The target is a NUDIX hydrolase from Lactiplantibacillus pentosus.

Target sequence: MVEIIAHVLIPTNRGFLILQRTRKEYGNKNVYPGYWDIPGGLAINNEIPRETAIRECMEETGLKVKISRIIWEDSVLDKDKNHVFTRLVYLAHEISADQKIYLNREEHSEFVFVNSRQILSKRKVIPYLEKVLLQFL

Starting binder sequence: MVRYTPEQVARIDQMLVEAGVDPLAAAAVIVSLYEALGQDDAAQNTLERHRAEARRRSGRRPRRRY

Every structure and every effect on binding described here is a computed prediction, not a measurement.

Q: What happens when the starting binder, our first parent sequence, takes Asp40Asn and Leu47Gly in helix 3 and Arg63His in its tail loop?

A: Predicted binding is greatly reduced, and the replacements are dropped. In the parent sequence, Asp40 forms a salt bridge with target Lys100, Leu47 rests against target Tyr102, and Arg63 pairs with target Glu56, Glu60 and Glu107. The variant cannot be placed reliably. Lost charges and a helix-loosening glycine could each contribute.

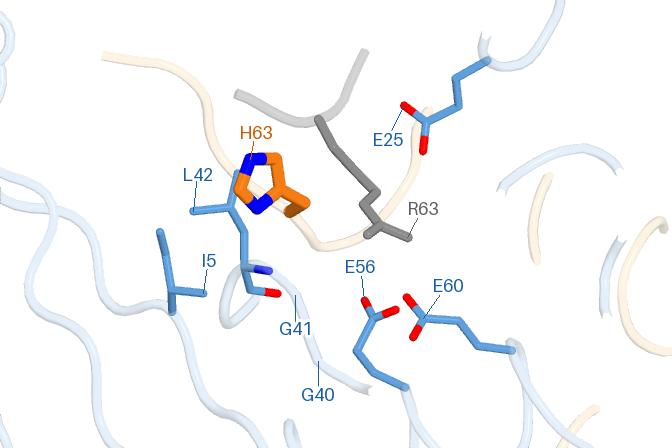
Arg63His overlaid on the earlier pose, with the old side chain gray, the new one orange and target residues, including Glu56 and Glu60, blue. Dashes in these pictures mark polar contacts in a single prediction; the text counts only contacts that most of the models share.

Q: What does Arg55Met do in the binder's helix 3?

A: Predicted binding is essentially unchanged, so arginine stays. It both hydrogen-bonds to target Tyr26 and lies against it. Methionine keeps only the packing, which suggests that the hydrogen bond adds little.

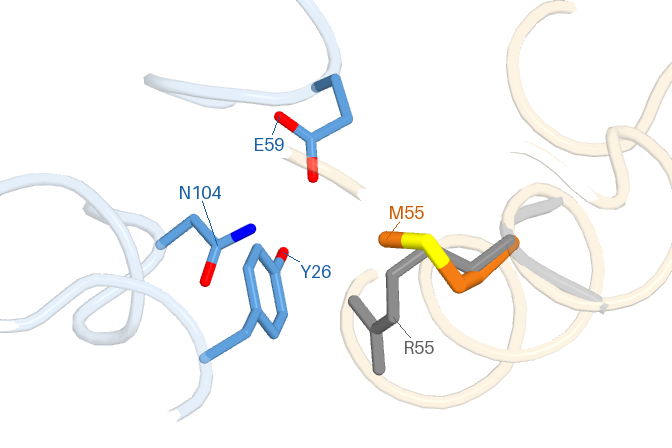
Arg55Met beside target Tyr26, Glu59 and Asn104.

Q: How about Glu35Tyr, in helix 2?

A: This step ranks far worse. Binder Glu35 hydrogen-bonds to the backbone of target Lys100 and to target Tyr102, against which it also packs. With tyrosine, no dependable binding arrangement emerges; perhaps the large ring cannot reproduce that polar fit.

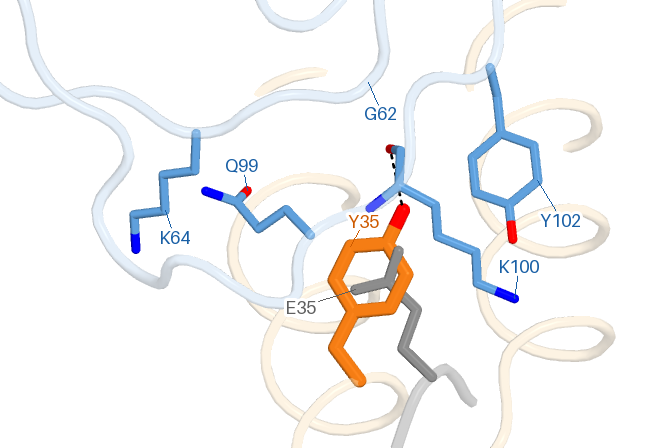
Glu35Tyr with target Lys64, Lys100 and Tyr102.

Q: And Glu35Lys, at the same position?

A: Predicted affinity decreases, though less than with tyrosine, and Glu35 remains. The variant's contacts are uncertain. Lysine cannot accept hydrogen bonds as glutamate does, and it would bring a positive charge near target Lys100, either of which may explain the loss.

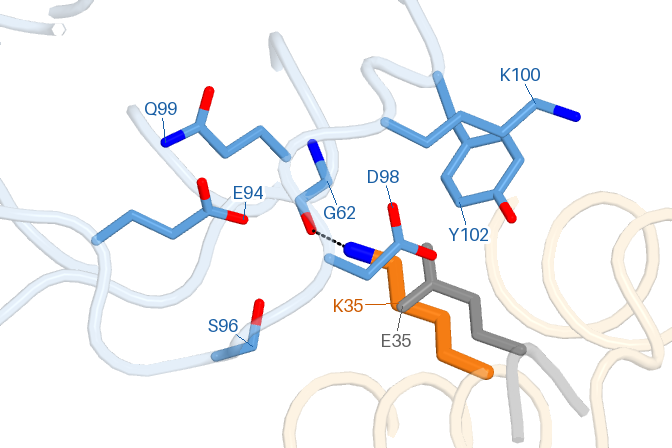
Glu35Lys with target Asp98, Lys100 and Tyr102.

Q: What comes of combining Ser32Asp and Glu35His in helix 2 with Pro62Ser in the tail?

A: Predicted binding is improved, and this becomes the parent sequence. Asp32 turns serine's hydrogen bond with target Lys64 into a salt bridge. His35 keeps a hydrogen bond to target Tyr102 and leans on target Lys100, while Ser62 meets target Tyr26 where proline had no lasting contact.

Elsewhere, binder Asp40 gains a hydrogen bond to target Tyr102, and binder Gln44 and Arg51 bond to the backbone of target Leu103, although binder Leu47 eases away from the tyrosine. The new charge pair is a plausible help, but this step cannot apportion the credit.

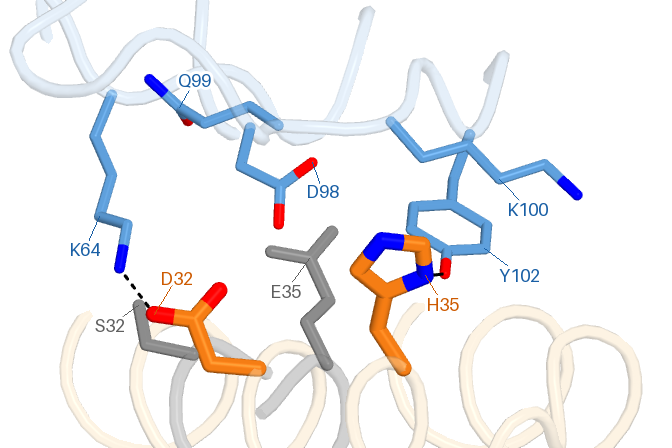
Glu35His and Ser32Asp with target Lys64, Lys100 and Tyr102.

Q: Suppose the binder now takes Ala28Val in helix 2, Gln44Lys in helix 3 and Arg63Ser in the tail?

A: It is a much poorer predicted binder, with no trustworthy placement. In the parent sequence, Ala28 nestles against target Met58 and Lys64, Gln44 engages target Tyr102 and the Leu103 backbone, and Arg63 only grazes target Glu25. Crowding by valine or loss of glutamine's hydrogen bond could be responsible.

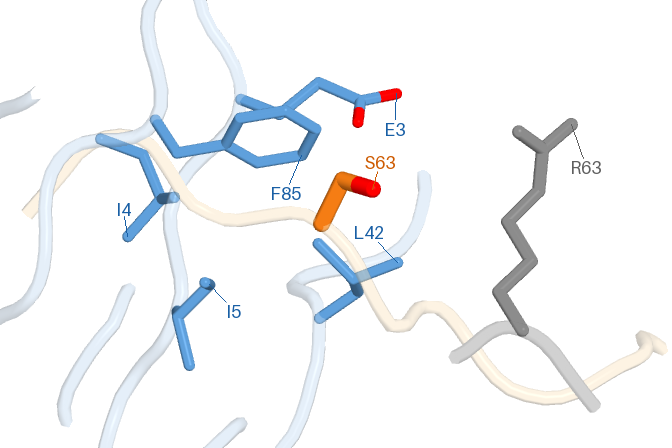
Arg63Ser overlaid on the earlier pose, with target Glu3, Ile5, Leu42 and Phe85.

Q: How does Leu47Trp fare by itself in helix 3?

A: It is predicted to weaken binding greatly. Binder Leu47 only brushes target Met58, Gly62 and Tyr102, but light contact need not mean spare room. Tryptophan may be too bulky here, though the variant's position is too uncertain to confirm a clash.

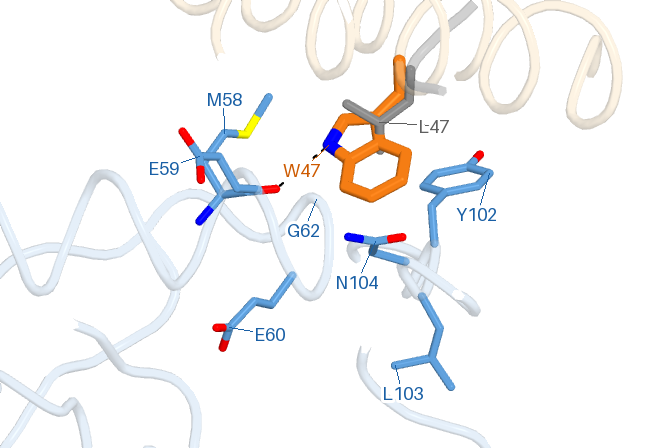
Leu47Trp among target Met58, Gly62 and Tyr102.

Q: What about Leu16Met in helix 1, with Gln44Arg and Ala54Val in helix 3?

A: The combination ranks far worse and yields no reliable complex. Of the original residues, only Gln44 holds steadily to the target, at Tyr102 and the Leu103 backbone. Its replacement is the natural suspect, but the other two could disturb the binder's own fold.

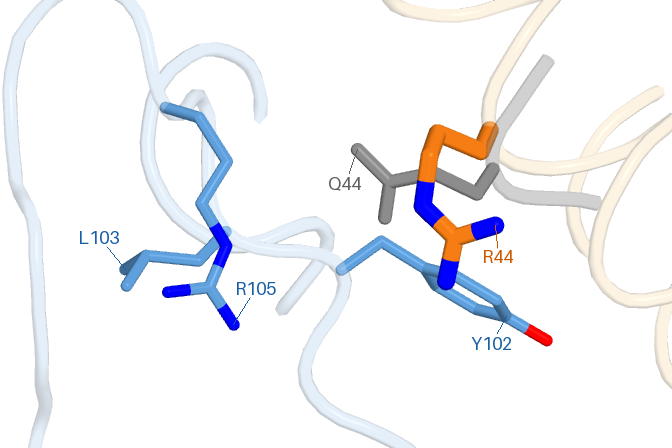
Gln44Arg beside target Tyr102, Leu103 and Arg105.

Q: What if Gln44Arg comes instead with His35Glu and, at the tail's tip, Tyr66Arg?

A: Predicted affinity again decreases sharply, and the parent sequence stands. There, His35 and Gln44 both engage target Tyr102, while Tyr66 lies against target Ile5 and Arg87. The new contacts cannot be trusted, but an arginine at the tip might be repelled by target Arg87, compounding any disruption around Tyr102.

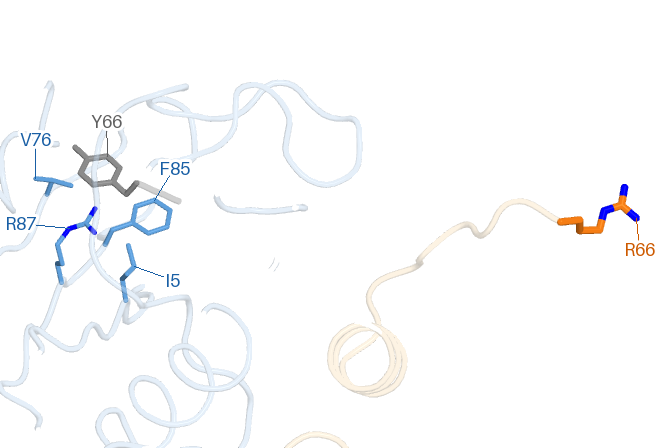
Tyr66Arg overlaid on the earlier pose, with target Ile5, Val76, Phe85 and Arg87.

Q: Where do Leu24Tyr in helix 2, Arg55Leu in helix 3 and Arg65Gln in the tail lead?

A: Predicted binding is much reduced. Binder Leu24 sits against target Arg55 and Glu59, whereas Tyr24 meets target Ile54, Arg55 and Met58. Binder Leu55 retains the contact with target Tyr26, and Gln65 reaches target Lys81 where arginine skimmed Val31.

Although binder Leu47 packs more closely, binder Arg51 loses its hydrogen bonds to the target backbone at Glu59, Tyr102 and Leu103. The cost may therefore arise at a residue that is not itself replaced.

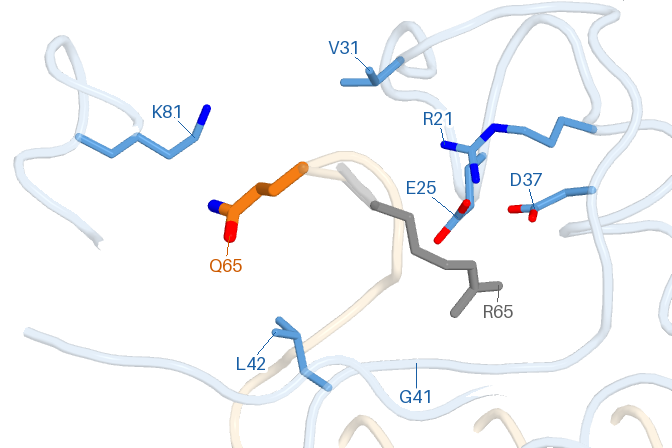
Arg65Gln with target Glu25, Val31 and Lys81.

Q: What is the effect of Glu48Asp, in helix 3?

A: Predicted affinity increases greatly, and Asp48 joins the parent sequence. Glutamate makes no consistent contact with the target, and aspartate, with the same charge on a shorter side chain, only just reaches target Leu103. The contacts do not explain so large a gain.

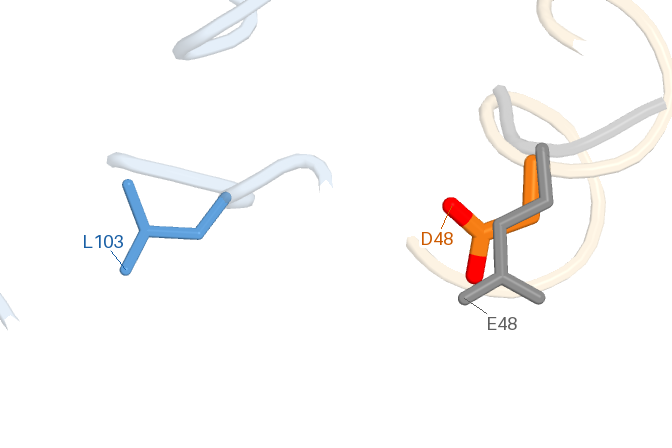
Glu48Asp near target Leu103.

Q: What does His35Glu do on its own, in this new background?

A: It ranks worse, so histidine is kept. Binder His35 hydrogen-bonds to target Tyr102 and the Asp98 backbone while resting on Lys100. Glutamate still bonds to Tyr102 but takes Lys100 as its backbone partner, and binder Tyr66 gains contact with target Phe85. This step isolates a preference for histidine, whose compact polar ring may fit better than the glutamate, lysine or tyrosine also tried here.

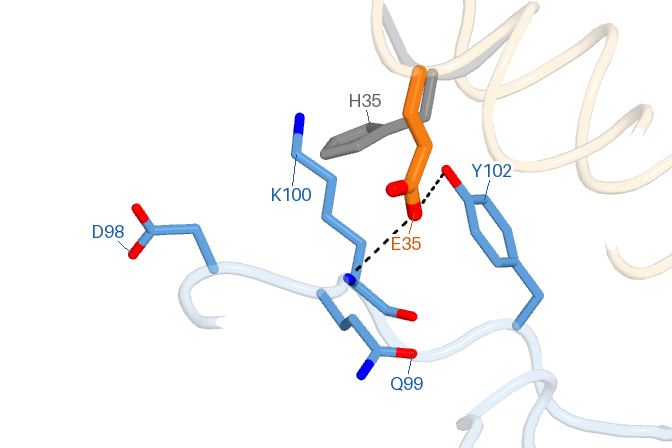
His35Glu with target Asp98, Lys100 and Tyr102.

Q: How does the binder respond to Asp40Trp and Arg51Leu in helix 3, plus Ser62Leu in the tail?

A: Predicted binding falls steeply, and no convincing placement is found. Tryptophan cannot supply Asp40's salt bridge with target Lys100, nor can a leucine side chain supply Arg51's hydrogen bonds to the target backbone. Binder Ser62 has no regular partner by now, so the helix replacements seem the likelier causes.

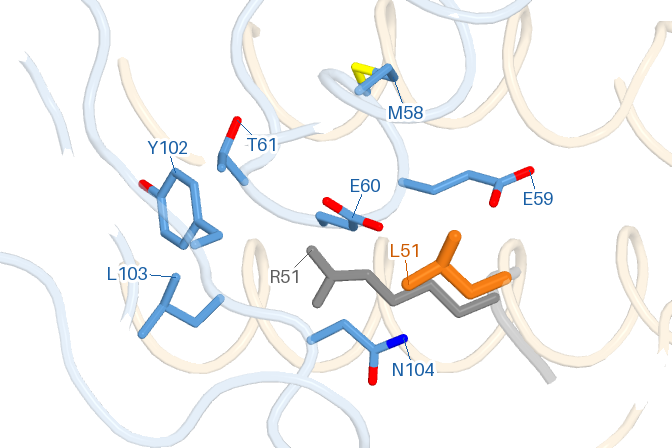
Arg51Leu among target Glu59, Tyr102, Leu103 and Asn104.

Q: What about exchanging nonpolar residues in helices 2 and 3, with Ala28Ile, Ala43Leu and Leu47Val?

A: The result is a far poorer predicted binder, whose contacts are unresolved. Binder Ala28 lies against target Met58 and Lys64, close enough for its backbone to hydrogen-bond to the lysine. Ala43 sits on target Tyr102, while Leu47 makes only glancing contact. Larger groups in place of the alanines may hold the helices off the surface.

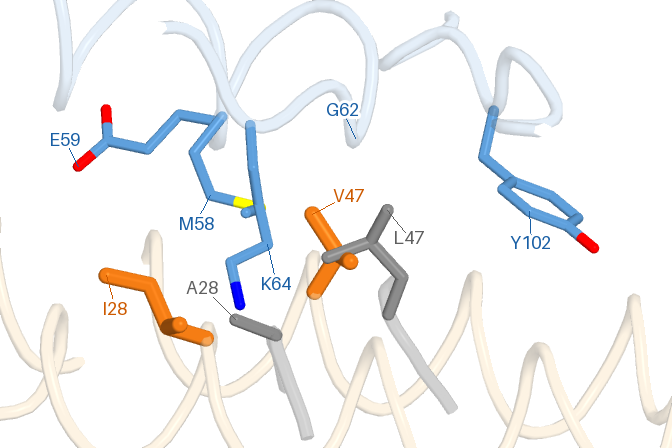
Ala28Ile and Leu47Val with target Met58, Lys64 and Tyr102.

Q: And Gln44Val and Arg55Val in helix 3, with Ser62Asn in the tail?

A: These are predicted to weaken binding greatly. The valines preserve packing against target Tyr102 and Tyr26, Asn62 stays as unengaged as serine, and binder Tyr66 picks up target Val76. However, the hydrogen bonds from binder Gln44 to target Leu103 and binder Ala28 to target Lys64 disappear. Those losses, or valine's low helix propensity, may account for the result.

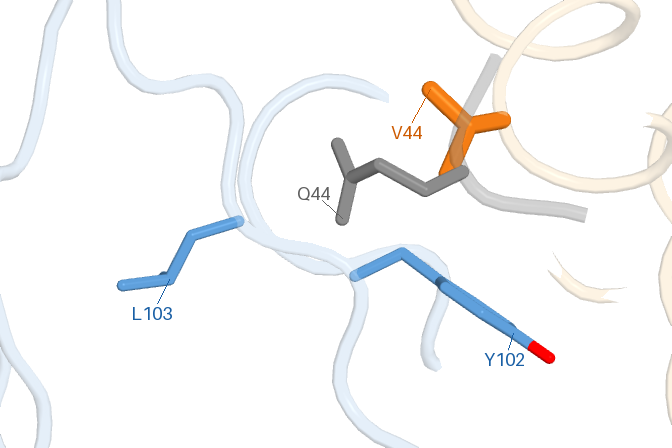
Gln44Val beside target Tyr102 and Leu103.

Q: What follows from Arg65Leu alone, in the tail?

A: It ranks about the same, and the parent sequence is retained. Arginine's salt bridge with target Glu3 gives way to leucine's packing against target Lys81 and Phe85. Either the exchange is even or this position contributes little.

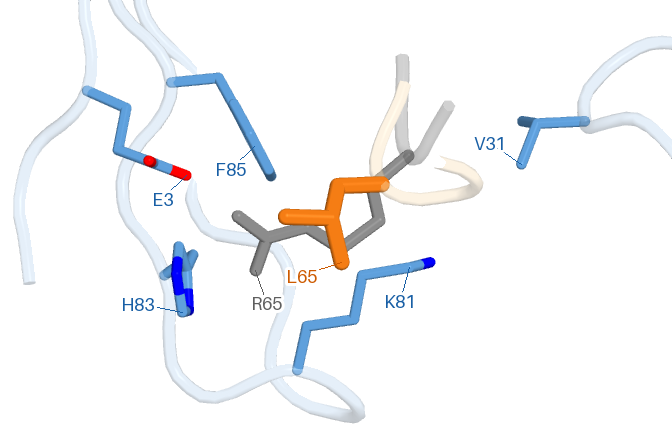
Arg65Leu with target Glu3, Lys81 and Phe85.

Q: How does Arg51Trp in helix 3 fare alongside Ser62Lys and Tyr66Phe in the tail?

A: Predicted binding is reduced, and the binder shifts on the target. Trp51 covers target Glu59, Tyr102, Leu103 and Asn104 and bonds to the Met58 backbone, but gives up arginine's backbone network. Lys62 skims target Glu25 and Asn28. Phe66 keeps target Ile5 while trading Gly41, Leu42 and Arg21 for Lys81 and Phe85, and binder Leu47 settles against target Tyr102. The added packing may only partly repay the lost hydrogen bonds.

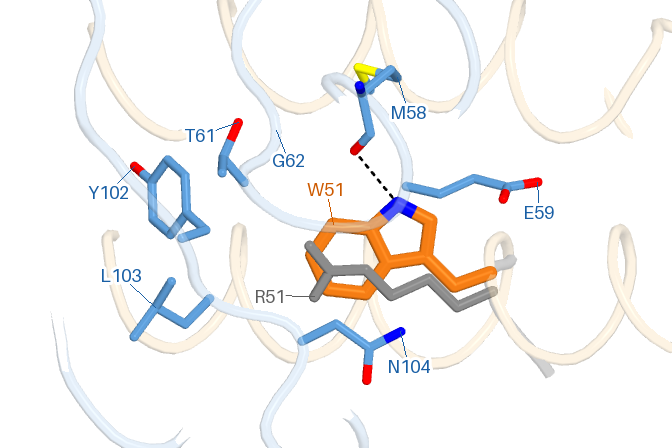
Arg51Trp among target Met58, Glu59, Tyr102 and Asn104.

Q: What happens with Leu24Met in helix 2, Arg55Glu in helix 3 and Arg64Met in the tail?

A: Predicted affinity decreases greatly, again with a shift in position. Met24 contacts target Met58 and Glu59 in place of Arg55 and Glu59, and binder Glu55 still meets target Tyr26. Met64 rests on target Ile5, forfeiting arginine's salt bridges with target Glu25 and Glu107. Binder Arg61 and Tyr66 gain some packing, but removing positive charge near these acidic residues may outweigh it.

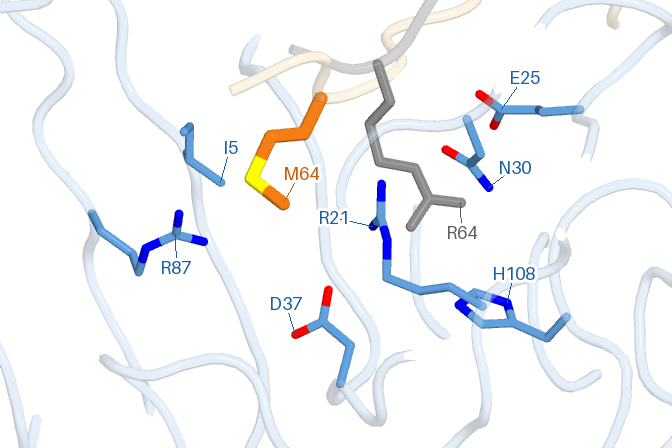
Arg64Met with target Ile5, Arg21 and Glu25.

The best design overall carries Ser32Asp, Glu35His, Glu48Asp and Pro62Ser. It ranks far better than the start, and its interface is predicted with confidence.

Final binder sequence: MVRYTPEQVARIDQMLVEAGVDPLAAAAVIVDLYHALGQDDAAQNTLDRHRAEARRRSGRRSRRRY

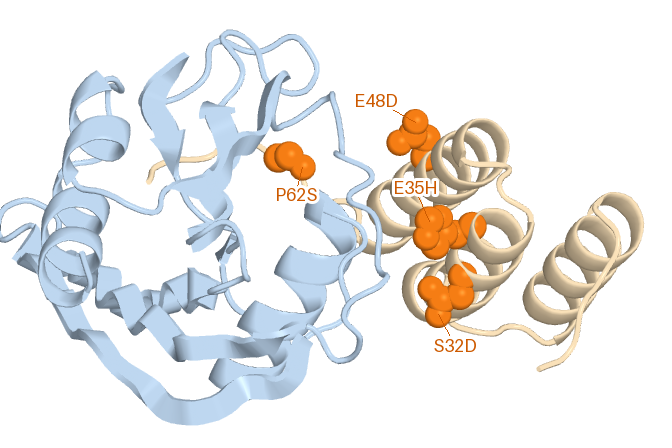
The whole final complex, with the target pale blue, the binder pale orange and side chains that differ from the start as orange spheres.

What, then, does this target want? The predictions favor a binder that surrounds target Tyr102, using Val31 and Ala43 for nonpolar packing and His35, Asp40, Gln44 and Arg51 for hydrogen bonds to that tyrosine or the nearby backbone. They favor acidic side chains at binder positions 32 and 40, facing target Lys64 and Lys100, with Leu24 and a small Ala28 against the target helix bearing Met58 and Glu59. Single replacements directly support histidine at 35 and, for reasons the contacts leave open, aspartate at 48. The other preferences are inferred from contacts and combined steps.

Binder position 55 tolerates methionine and position 65 leucine. The tail's contacts vary between models, so even Arg64's salt bridges deserve caution. The predictions argue against tyrosine or lysine at 35 and tryptophan at 47. Less directly, they also argue against enlarging Ala28 or Ala43 and against giving up the polar contacts of Asp40, Gln44 and Arg51.